A nanobody against a Flavobacteriales helix-turn-helix domain

The most distinctive residue of this site was an isoleucine, a greasy side chain in a loop just after a run of lysines, with helices on either side. It belonged to our target, a helix-turn-helix domain-containing protein from Flavobacteriales.

The target sequence: MSTIQFIGTTPNDLINQIKDEIIPSLRNELSAEFQPKEPTKYLSIAEVCEMLQIDRGTLANWRKKKILTAYGIENRVFFKRSEIDDYITQNKLN

The starting nanobody: DVQLQESGGGLVQAGGSLRLSCAASGSGSTPFMMGWWRQAPGKEREFVARIRRSGSTLLADSVKGRFTISIDSAENTLALQMNRLKPEDTAVYYCFAFNDGEYWGQGTQVTVSS

Folding the sequences together gives this model.
Amino acid sequence: MSTIQFIGTTPNDLINQIKDEIIPSLRNELSAEFQPKEPTKYLSIAEVCEMLQIDRGTLANWRKKKILTAYGIENRVFFKRSEIDDYITQNKLN
Amino acid sequence: DVQLQESGGGLVQAGGSLRLSCAASGSGSTPFMMGWWRQAPGKEREFVARIRRSGSTLLADSVKGRFTISIDSAENTLALQMNRLKPEDTAVYYCFAFNDGEYWGQGTQVTVSS
């Protein structure tokens, strides 16, 4: 537990110091969001099937054969977007 | 299309080591994923290990710490180093590759005597 005392400093001065540190971080986050890229994302079964143009049975087979890795979050199944992109880029189906 | 040829199987004493190889041909690049599956007599084929082109590996719990999987991208050659072998490792080992489809080798026999 720590206590900060403001001797010779107003709360507005402290707020401005925080803003100077926070503003660059927010700018960086907004820039990343406006770029045509995604942060690391997880995709649902339905999203993977749509992206790869495969049915759920094919995806289940690929999970069983360890071709793609599935992650469980609160009884939901997800896939890393980066793994799906790697598959698309490297295999060039069609 | 991809053709897979396994080699390196054989008879080995328990506690010994063996190195399996699988050469992939018919592709200009390393497949997205290559791996090993095995099937003992009267049992279902089971997963052993796989490696993706990215270098990411996965091993079955039963072989972790004993087996190592690697790939030579320049030669498209998959390897499985098997150490501290046990009689329960006795099986036909199949090379598997996934690229534009699923490809299987013909299998190589590994027999571990007690």
């Amino acid at each position: 537990m720590s206590t900060i005392q403001f001797i010779g400093t107003t709360p507005n001065d402290l707020i401005n110091q925080i803003k100077d540190e926070i503003i660059p971080s927010l700018r960086n986050e907004l820039s990343a969001e406006f770029q045509p890229k995604e942060p690391t994302k997880y995709l649902s079964i339905a999203e993977v099937c749509e992206m790869l143009q495969i049915d759920r049975g094919t995806l289940a087979n690929w999970r069983k054969k360890k071709i793609l890795t599935a992650y469980g979050i609160e009884n939901r199944v997800f896939f890393k977007r980066s793994e799906i992109d790697d598959y698309i880029t490297q295999n060039k189906l069609n | 299309d991809v053709q897979l040829q396994e080699s390196g199987g054989g008879l080995v004493q328990a506690g010994g080591s063996l190195r399996l190889s699988c050469a992939a041909s018919g592709s200009g690049s390393t497949p997205f994923m290559m791996g090993w599956w095995r099937q003992a007599p009267g049992k279902e084929r089971e997963f052993v290990a796989r490696i993706r082109r990215s270098g990411s590996t996965l091993l079955a719990d039963s072989v972790k710490g004993r087996f190592t999987i690697s790939i030579d991208s320049a030669e498209n050659t998959l390897a499985l180093q098997m150490n501290r072998l046990k009689p329960e490792d006795t099986a036909v080992y199949y090379c598997f590759a996934f690229n534009d489809g699923e490809y299987w080798g013909q299998g190589t026999q590994v027999t571990v005597s007690s």

Numbering ran sequentially along each chain, without an antibody scheme. Every structure and effect on binding here was calculated, and only experiments could confirm them.

At the start, the binder's Phe32, Met33, Phe96 and Phe98 surrounded that isoleucine, the target's Ile67, while charged binder residues reached the polar groups around it. A script chose substitutions in the binder, and each variant was compared with the parent, the best design up to that point.

1. We begin with Phe32 to Leu in CDR1, together with Arg52 to Trp in CDR2. The phenylalanine had rested against the target's Ile67, Asp86 and Tyr87. The arginine had hydrogen-bonded to the target's Ile67 backbone and Thr69, and formed a salt bridge with Glu83. Predicted affinity decreased, and the model could not place the variant reliably. Tryptophan cannot replace a salt bridge and leucine covers less surface, so either could have contributed.

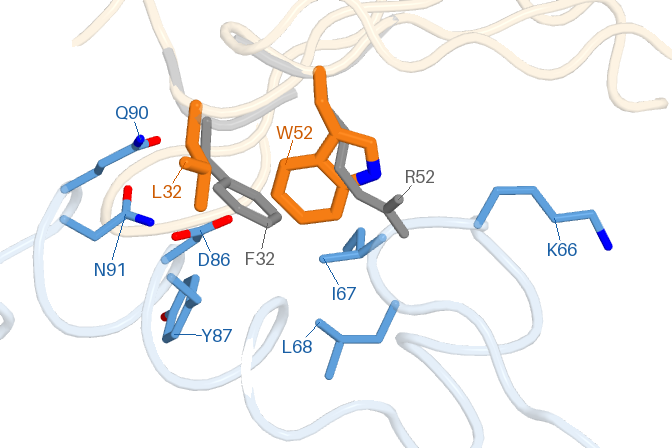
Phe32 to Leu and Arg52 to Trp, laid onto the parent's pose near the target's Ile67, Asp86 and Tyr87, with old side chains gray, new ones orange and target residues blue. Dashes in these pictures mark polar contacts in a single prediction; the description keeps to bonds found in a majority of the models.

2. Phe32 to Tyr added a hydroxyl to the ring lying against the target's Ile67, Asp86 and Tyr87. This was predicted to be harmless, though no better, and the parent stayed. Keeping the ring may have been enough, but the pose was too uncertain to show what the hydroxyl did.

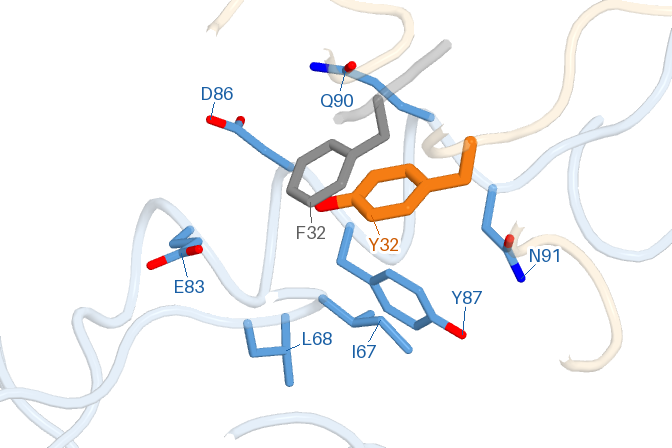
Phe32 to Tyr, with the target's Ile67, Glu83, Asp86 and Tyr87.

3. Phe98 to Tyr made the same chemical change in CDR3, where the ring sat among the target's Trp62, Ile67 and Tyr87. The calculation disfavored it, and no dependable pose emerged. Perhaps this largely nonpolar patch offered the hydroxyl neither room nor a partner.

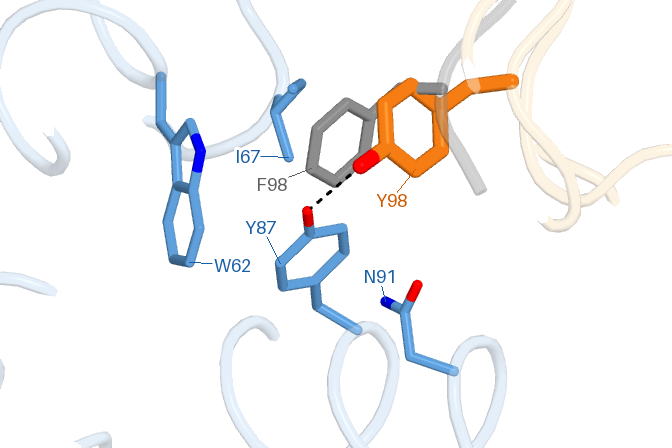
Phe98 to Tyr, with the target's Trp62, Ile67 and Tyr87.

4. Arg52 to Asp, Arg53 to Leu and Phe98 to Leu came together. On the target, Arg52 had held Ile67, Thr69 and Glu83, Arg53 had hydrogen-bonded to Gln90, and Phe98 had occupied the patch by Trp62. By the model, this variant was less likely to bind, and its placement was unclear. An aspartate facing the target's Glu83 could be repelled, although the substitutions could not be judged separately.

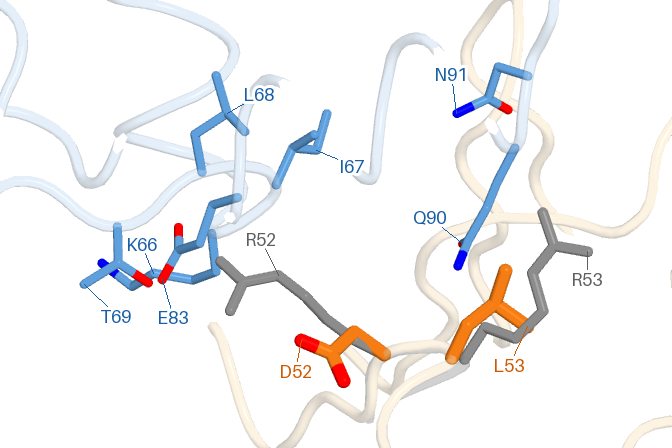
Arg52 to Asp and Arg53 to Leu, laid onto the parent's pose near the target's Thr69, Glu83 and Gln90.

5. Glu102 to Gly removed a CDR3 side chain that had hydrogen-bonded to the target's Asn61 and lain along Lys65 in a salt bridge. Predicted affinity fell. There was no trustworthy structure to inspect, but glycine could supply neither interaction and may also have loosened the loop.

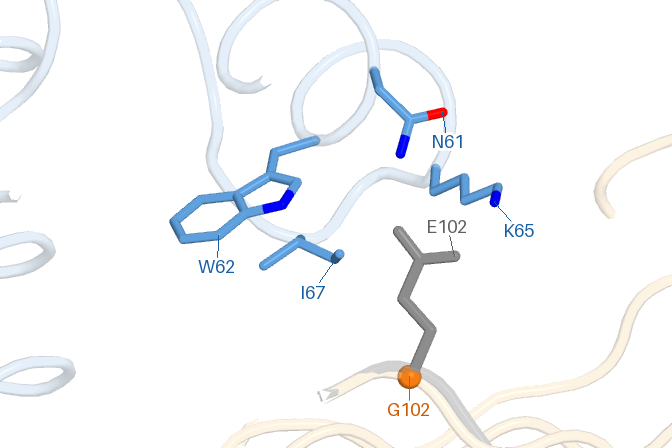
Glu102 to Gly, laid onto the parent's pose near the target's Asn61 and Lys65.

6. Arg53 to Ile, in CDR2, replaced a residue that both leaned on the target's Gln90 and hydrogen-bonded to it. The modelled interface improved, and this variant became the parent. Isoleucine kept the packing against Gln90 without the hydrogen bond. An exposed hydrogen bond often gains little over bonding to water, so a compact side chain with less flexibility to lose may have been the better bargain.

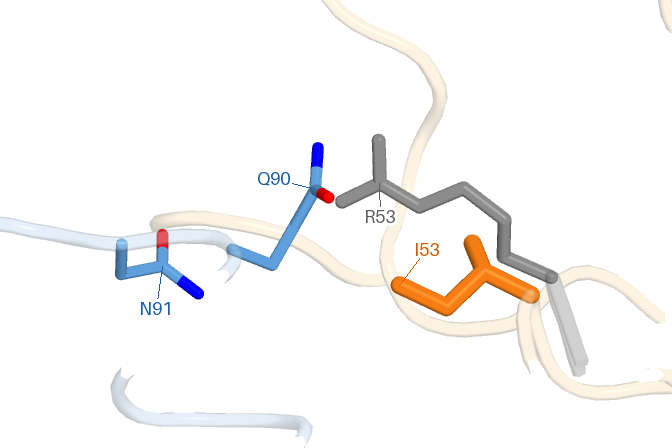
Arg53 to Ile, with the target's Gln90 and Asn91.

7. Phe32 to Lys exchanged a ring that, in this parent, touched the target's Ile67, Leu68, Asp86 and Tyr87. Predicted affinity decreased sharply, and the binder had no well-defined position. Although the target's Asp86 was nearby, lysine probably brought a charge into mostly hydrophobic surroundings while giving up the ring's broad surface.

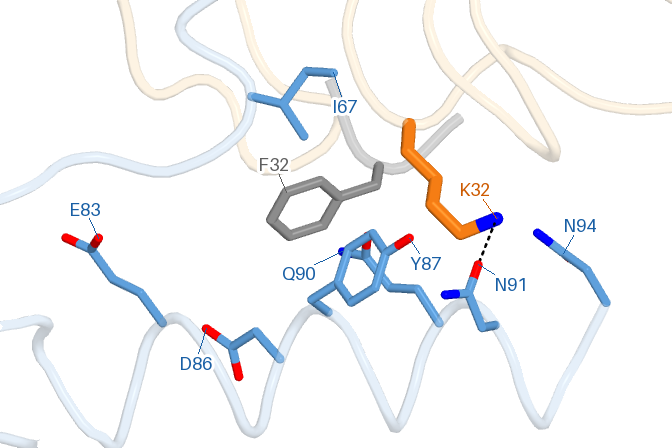
Phe32 to Lys, with the target's Ile67, Glu83, Asp86 and Tyr87.

8. Thr30 to Gly, Pro31 to Phe and Phe32 to Tyr rewrote a stretch of CDR1. The threonine's backbone had hydrogen-bonded to the target's Gln90, the proline had made no lasting contact, and the phenylalanine had lain against Ile67 and its neighbors. The calculation favored the combination, which became the parent. Tyr32 kept the ring's contacts and added a hydrogen bond to the target's Glu83 backbone. Gly30 and Phe31 only grazed the target's Gln90, while the binder's Ser29 backbone now bonded to it. Since tyrosine alone had been neutral earlier, a reshaped loop may have helped it find its partner.

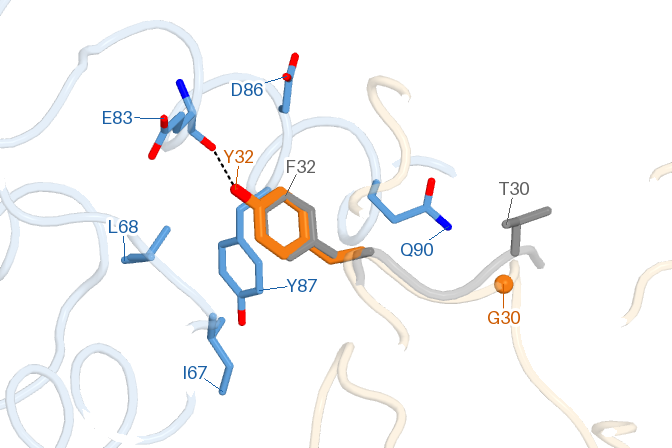
Phe32 to Tyr and Thr30 to Gly, with the target's Ile67, Glu83, Tyr87 and Gln90.

9. Phe31 to Pro was paired with Arg52 to Leu. The phenylalanine had only brushed the target's Gln90, whereas the arginine had linked its Ile67 backbone, Thr69 and Glu83. The modelled interface deteriorated. Pro31 still brushed Gln90, and the binder's Tyr32 gained contact with it, but Leu52 merely rested against Glu83. Losing the arginine's polar network was the likelier cause, though proline could also have altered CDR1.

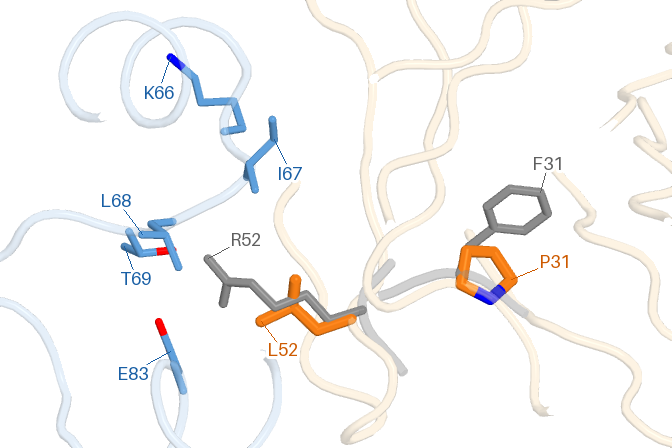
Arg52 to Leu and Phe31 to Pro, with the target's Ile67, Thr69 and Glu83.

10. Arg50 to Phe changed a CDR2 residue that had hydrogen-bonded to the target's Lys66 backbone and to Thr69. This was predicted to be very harmful, and the model settled on no convincing arrangement. A phenyl ring cannot donate those hydrogen bonds, so it presumably left polar groups on the target's loop without a partner.

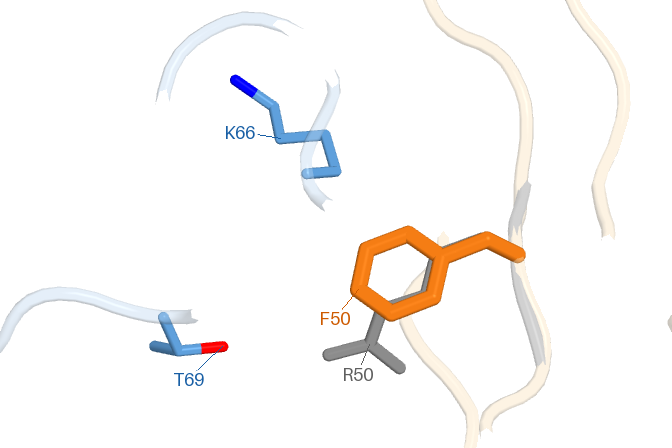
Arg50 to Phe, laid onto the parent's pose near the target's Lys66 and Thr69.

11. Gly28 to Leu in CDR1 accompanied Glu102 to Arg in CDR3. The glycine had had no consistent target contact, and the glutamate had engaged the target's Asn61 and Lys65. The variant was much less likely to bind, by the model, and could not be positioned with confidence. Placing a positive charge beside Lys65 was a plausible cause, in keeping with the earlier loss on removing the glutamate, but the leucine may have contributed.

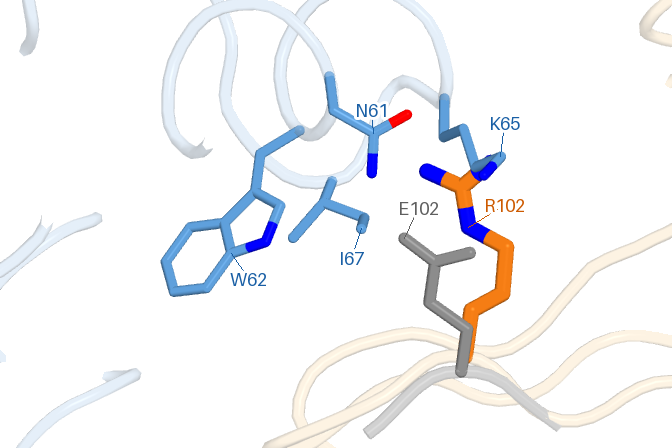
Glu102 to Arg, laid onto the parent's pose near the target's Asn61 and Lys65.

12. Met33 to Leu in CDR1 came with Asp100 to Arg in CDR3. The methionine had sat against the target's Ile67, and the aspartate had scarcely reached Asn91. Predicted affinity increased greatly, and both substitutions passed into the new parent. Leu33 kept the Ile67 contact, and Arg100 lay against Asn91. Elsewhere, the binder's Ile53 gained contact with the target's Asp86, and its framework Trp104 with Lys65. A less flexible leucine and a longer arginine may together have seated the binder more snugly.

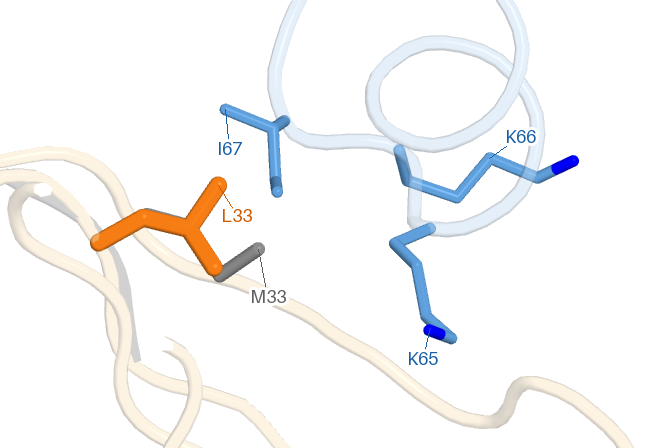
Met33 to Leu, with the target's Lys65, Lys66 and Ile67.

13. Phe31 to Leu and Tyr32 to Phe altered CDR1 again. Phe31 had grazed the target's Gln90, and Tyr32 had combined its ring contacts with a hydrogen bond to the Glu83 backbone. The pair was disfavored by the calculation. Leu31 still grazed Gln90 and Phe32 kept the ring contacts, but the hydrogen bond disappeared, as did the contacts of the binder's Ile53 with the target's Asp86 and Gln90. This suggested a role for the hydroxyl in this version of the loop, without isolating it.

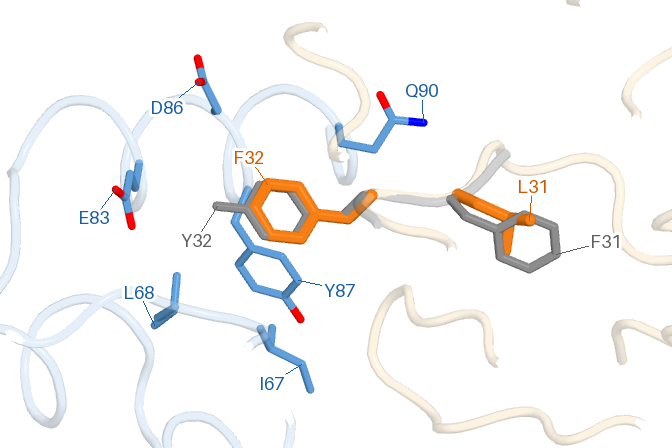
Tyr32 to Phe and Phe31 to Leu, with the target's Ile67, Glu83, Asp86 and Gln90.

14. Ser29 to Ala in CDR1 was combined with Leu58 to Lys in CDR2. The serine had by now only a faint contact with the target's Gln90, while the leucine lay against Lys66. Predicted affinity dropped steeply, leaving no reliable pose. Leucine can nestle against a lysine's hydrocarbon stem, whereas another lysine brings like charges together. That seemed the likelier problem, although the alanine was not tested alone.

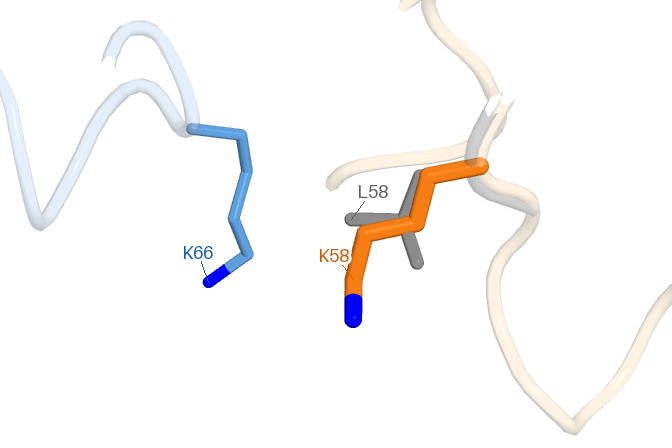
Leu58 to Lys, laid onto the parent's pose near the target's Lys66.

15. Arg50 to Ser, Arg52 to Leu and Ser54 to Leu all fell in CDR2. On the target, Arg50 had bonded to the Lys66 backbone, Arg52 had engaged Ile67, Thr69 and Glu83, and Ser54 had just reached Asp86. The calculation strongly disfavored this variant and left its orientation unresolved. Removing both arginines probably stripped away the main polar attachment to the target's loop.

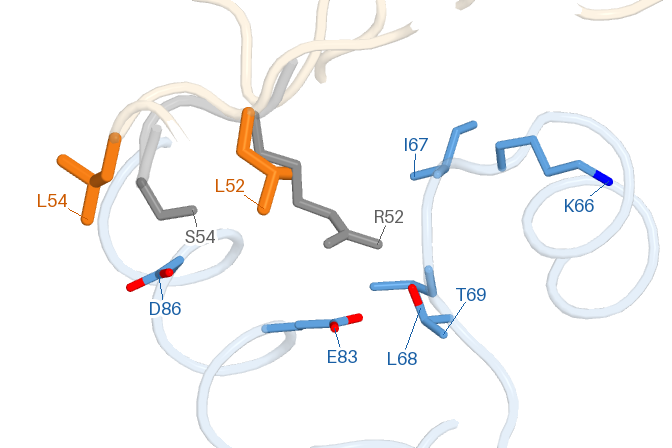
Arg52 to Leu and Ser54 to Leu, laid onto the parent's pose near the target's Thr69, Glu83 and Asp86.

16. Tyr32 to Lys and Arg52 to Lys replaced residues that both contacted the target's Ile67 and Glu83, the tyrosine also covering Leu68, Asp86 and Tyr87. The pair was predicted to be severely harmful, with no credible pose. Lysine at position 32 had already fared badly alone and could account for this. At position 52 it kept the charge but lacked arginine's forked hydrogen-bonding group, a difference whose cost remained unknown.

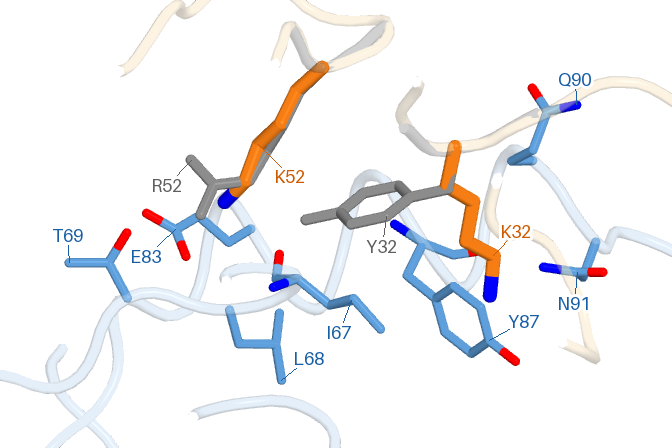
Tyr32 to Lys and Arg52 to Lys, laid onto the parent's pose near the target's Ile67, Thr69, Glu83 and Tyr87.

17. Ser29 to Thr added a methyl group to a residue that hardly met the target's Gln90. Predicted affinity was essentially unchanged, so the parent was kept. Threonine made no persistent contact, suggesting that this light touch at the rim mattered little.

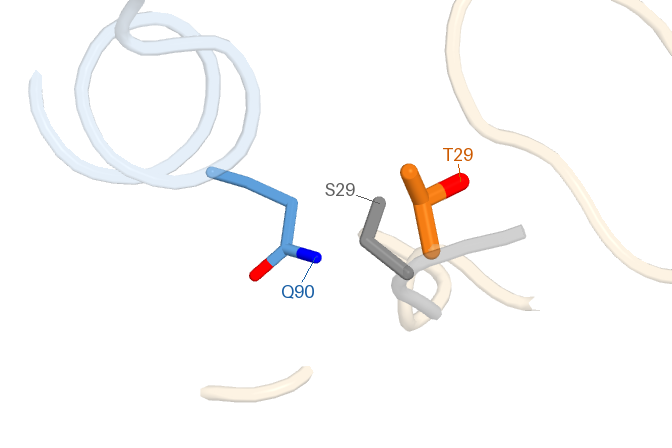
Ser29 to Thr, with the target's Gln90.

18. Arg100 to Gly removed the CDR3 side chain that lay against the target's Asn91. The modelled interface deteriorated. Glycine only skimmed the target's Tyr87, the binder's Asn99 lost a hydrogen bond to Asn91, and its Ile53 lost contact with Asp86. The arginine therefore seemed to support neighboring contacts as well as its own, although this did not reveal its share of the earlier gain with Leu33.

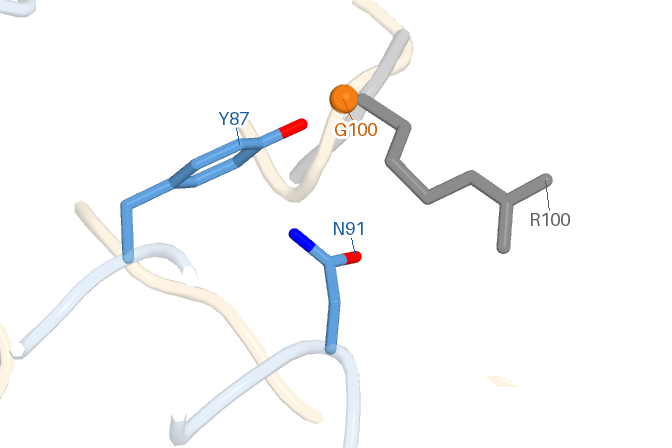
Arg100 to Gly, with the target's Tyr87 and Asn91.

The best design overall was variant 12, carrying Thr30 to Gly, Pro31 to Phe, Phe32 to Tyr, Met33 to Leu, Arg53 to Ile and Asp100 to Arg. Its predicted binding was far better than the start's, with moderate confidence in the modelled interface.

Its sequence: DVQLQESGGGLVQAGGSLRLSCAASGSGSGFYLMGWWRQAPGKEREFVARIRISGSTLLADSVKGRFTISIDSAENTLALQMNRLKPEDTAVYYCFAFNRGEYWGQGTQVTVSS

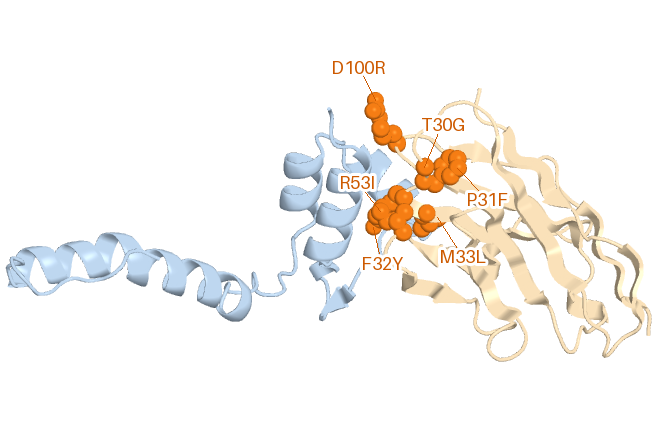
The final complex, with the target pale blue, the binder pale orange and side chains that differ from the start as orange spheres.

So what did this target want? The predictions favored a hydrophobic collar around its Ile67, made of the binder's Tyr32, Leu33, Phe96 and Phe98. Position 32 suited an aromatic ring, with tyrosine reaching the target's Glu83 backbone in the remodelled CDR1. Position 98 did better with phenylalanine than with tyrosine.

Around that core, they favored arginines at binder positions 50 and 52, bonding to the target's loop backbone, Thr69 and Glu83, and glutamate at 102, facing its Asn61 and Lys65. The binder's Leu58 and framework Trp37, Phe47 and Trp104 lay against the target's Lys65 and Lys66, although those framework residues were never varied. At the rim, isoleucine at binder position 53 suited the target's Asp86 and Gln90, and arginine at 100 suited Asn91.

The predictions argued against lysine at binder position 32, against giving up either CDR2 arginine at 50 or 52, and against glycine at 100 or 102. Less directly, since those substitutions came with others, they also disfavored a positive charge at 58 or 102, facing the target's lysines.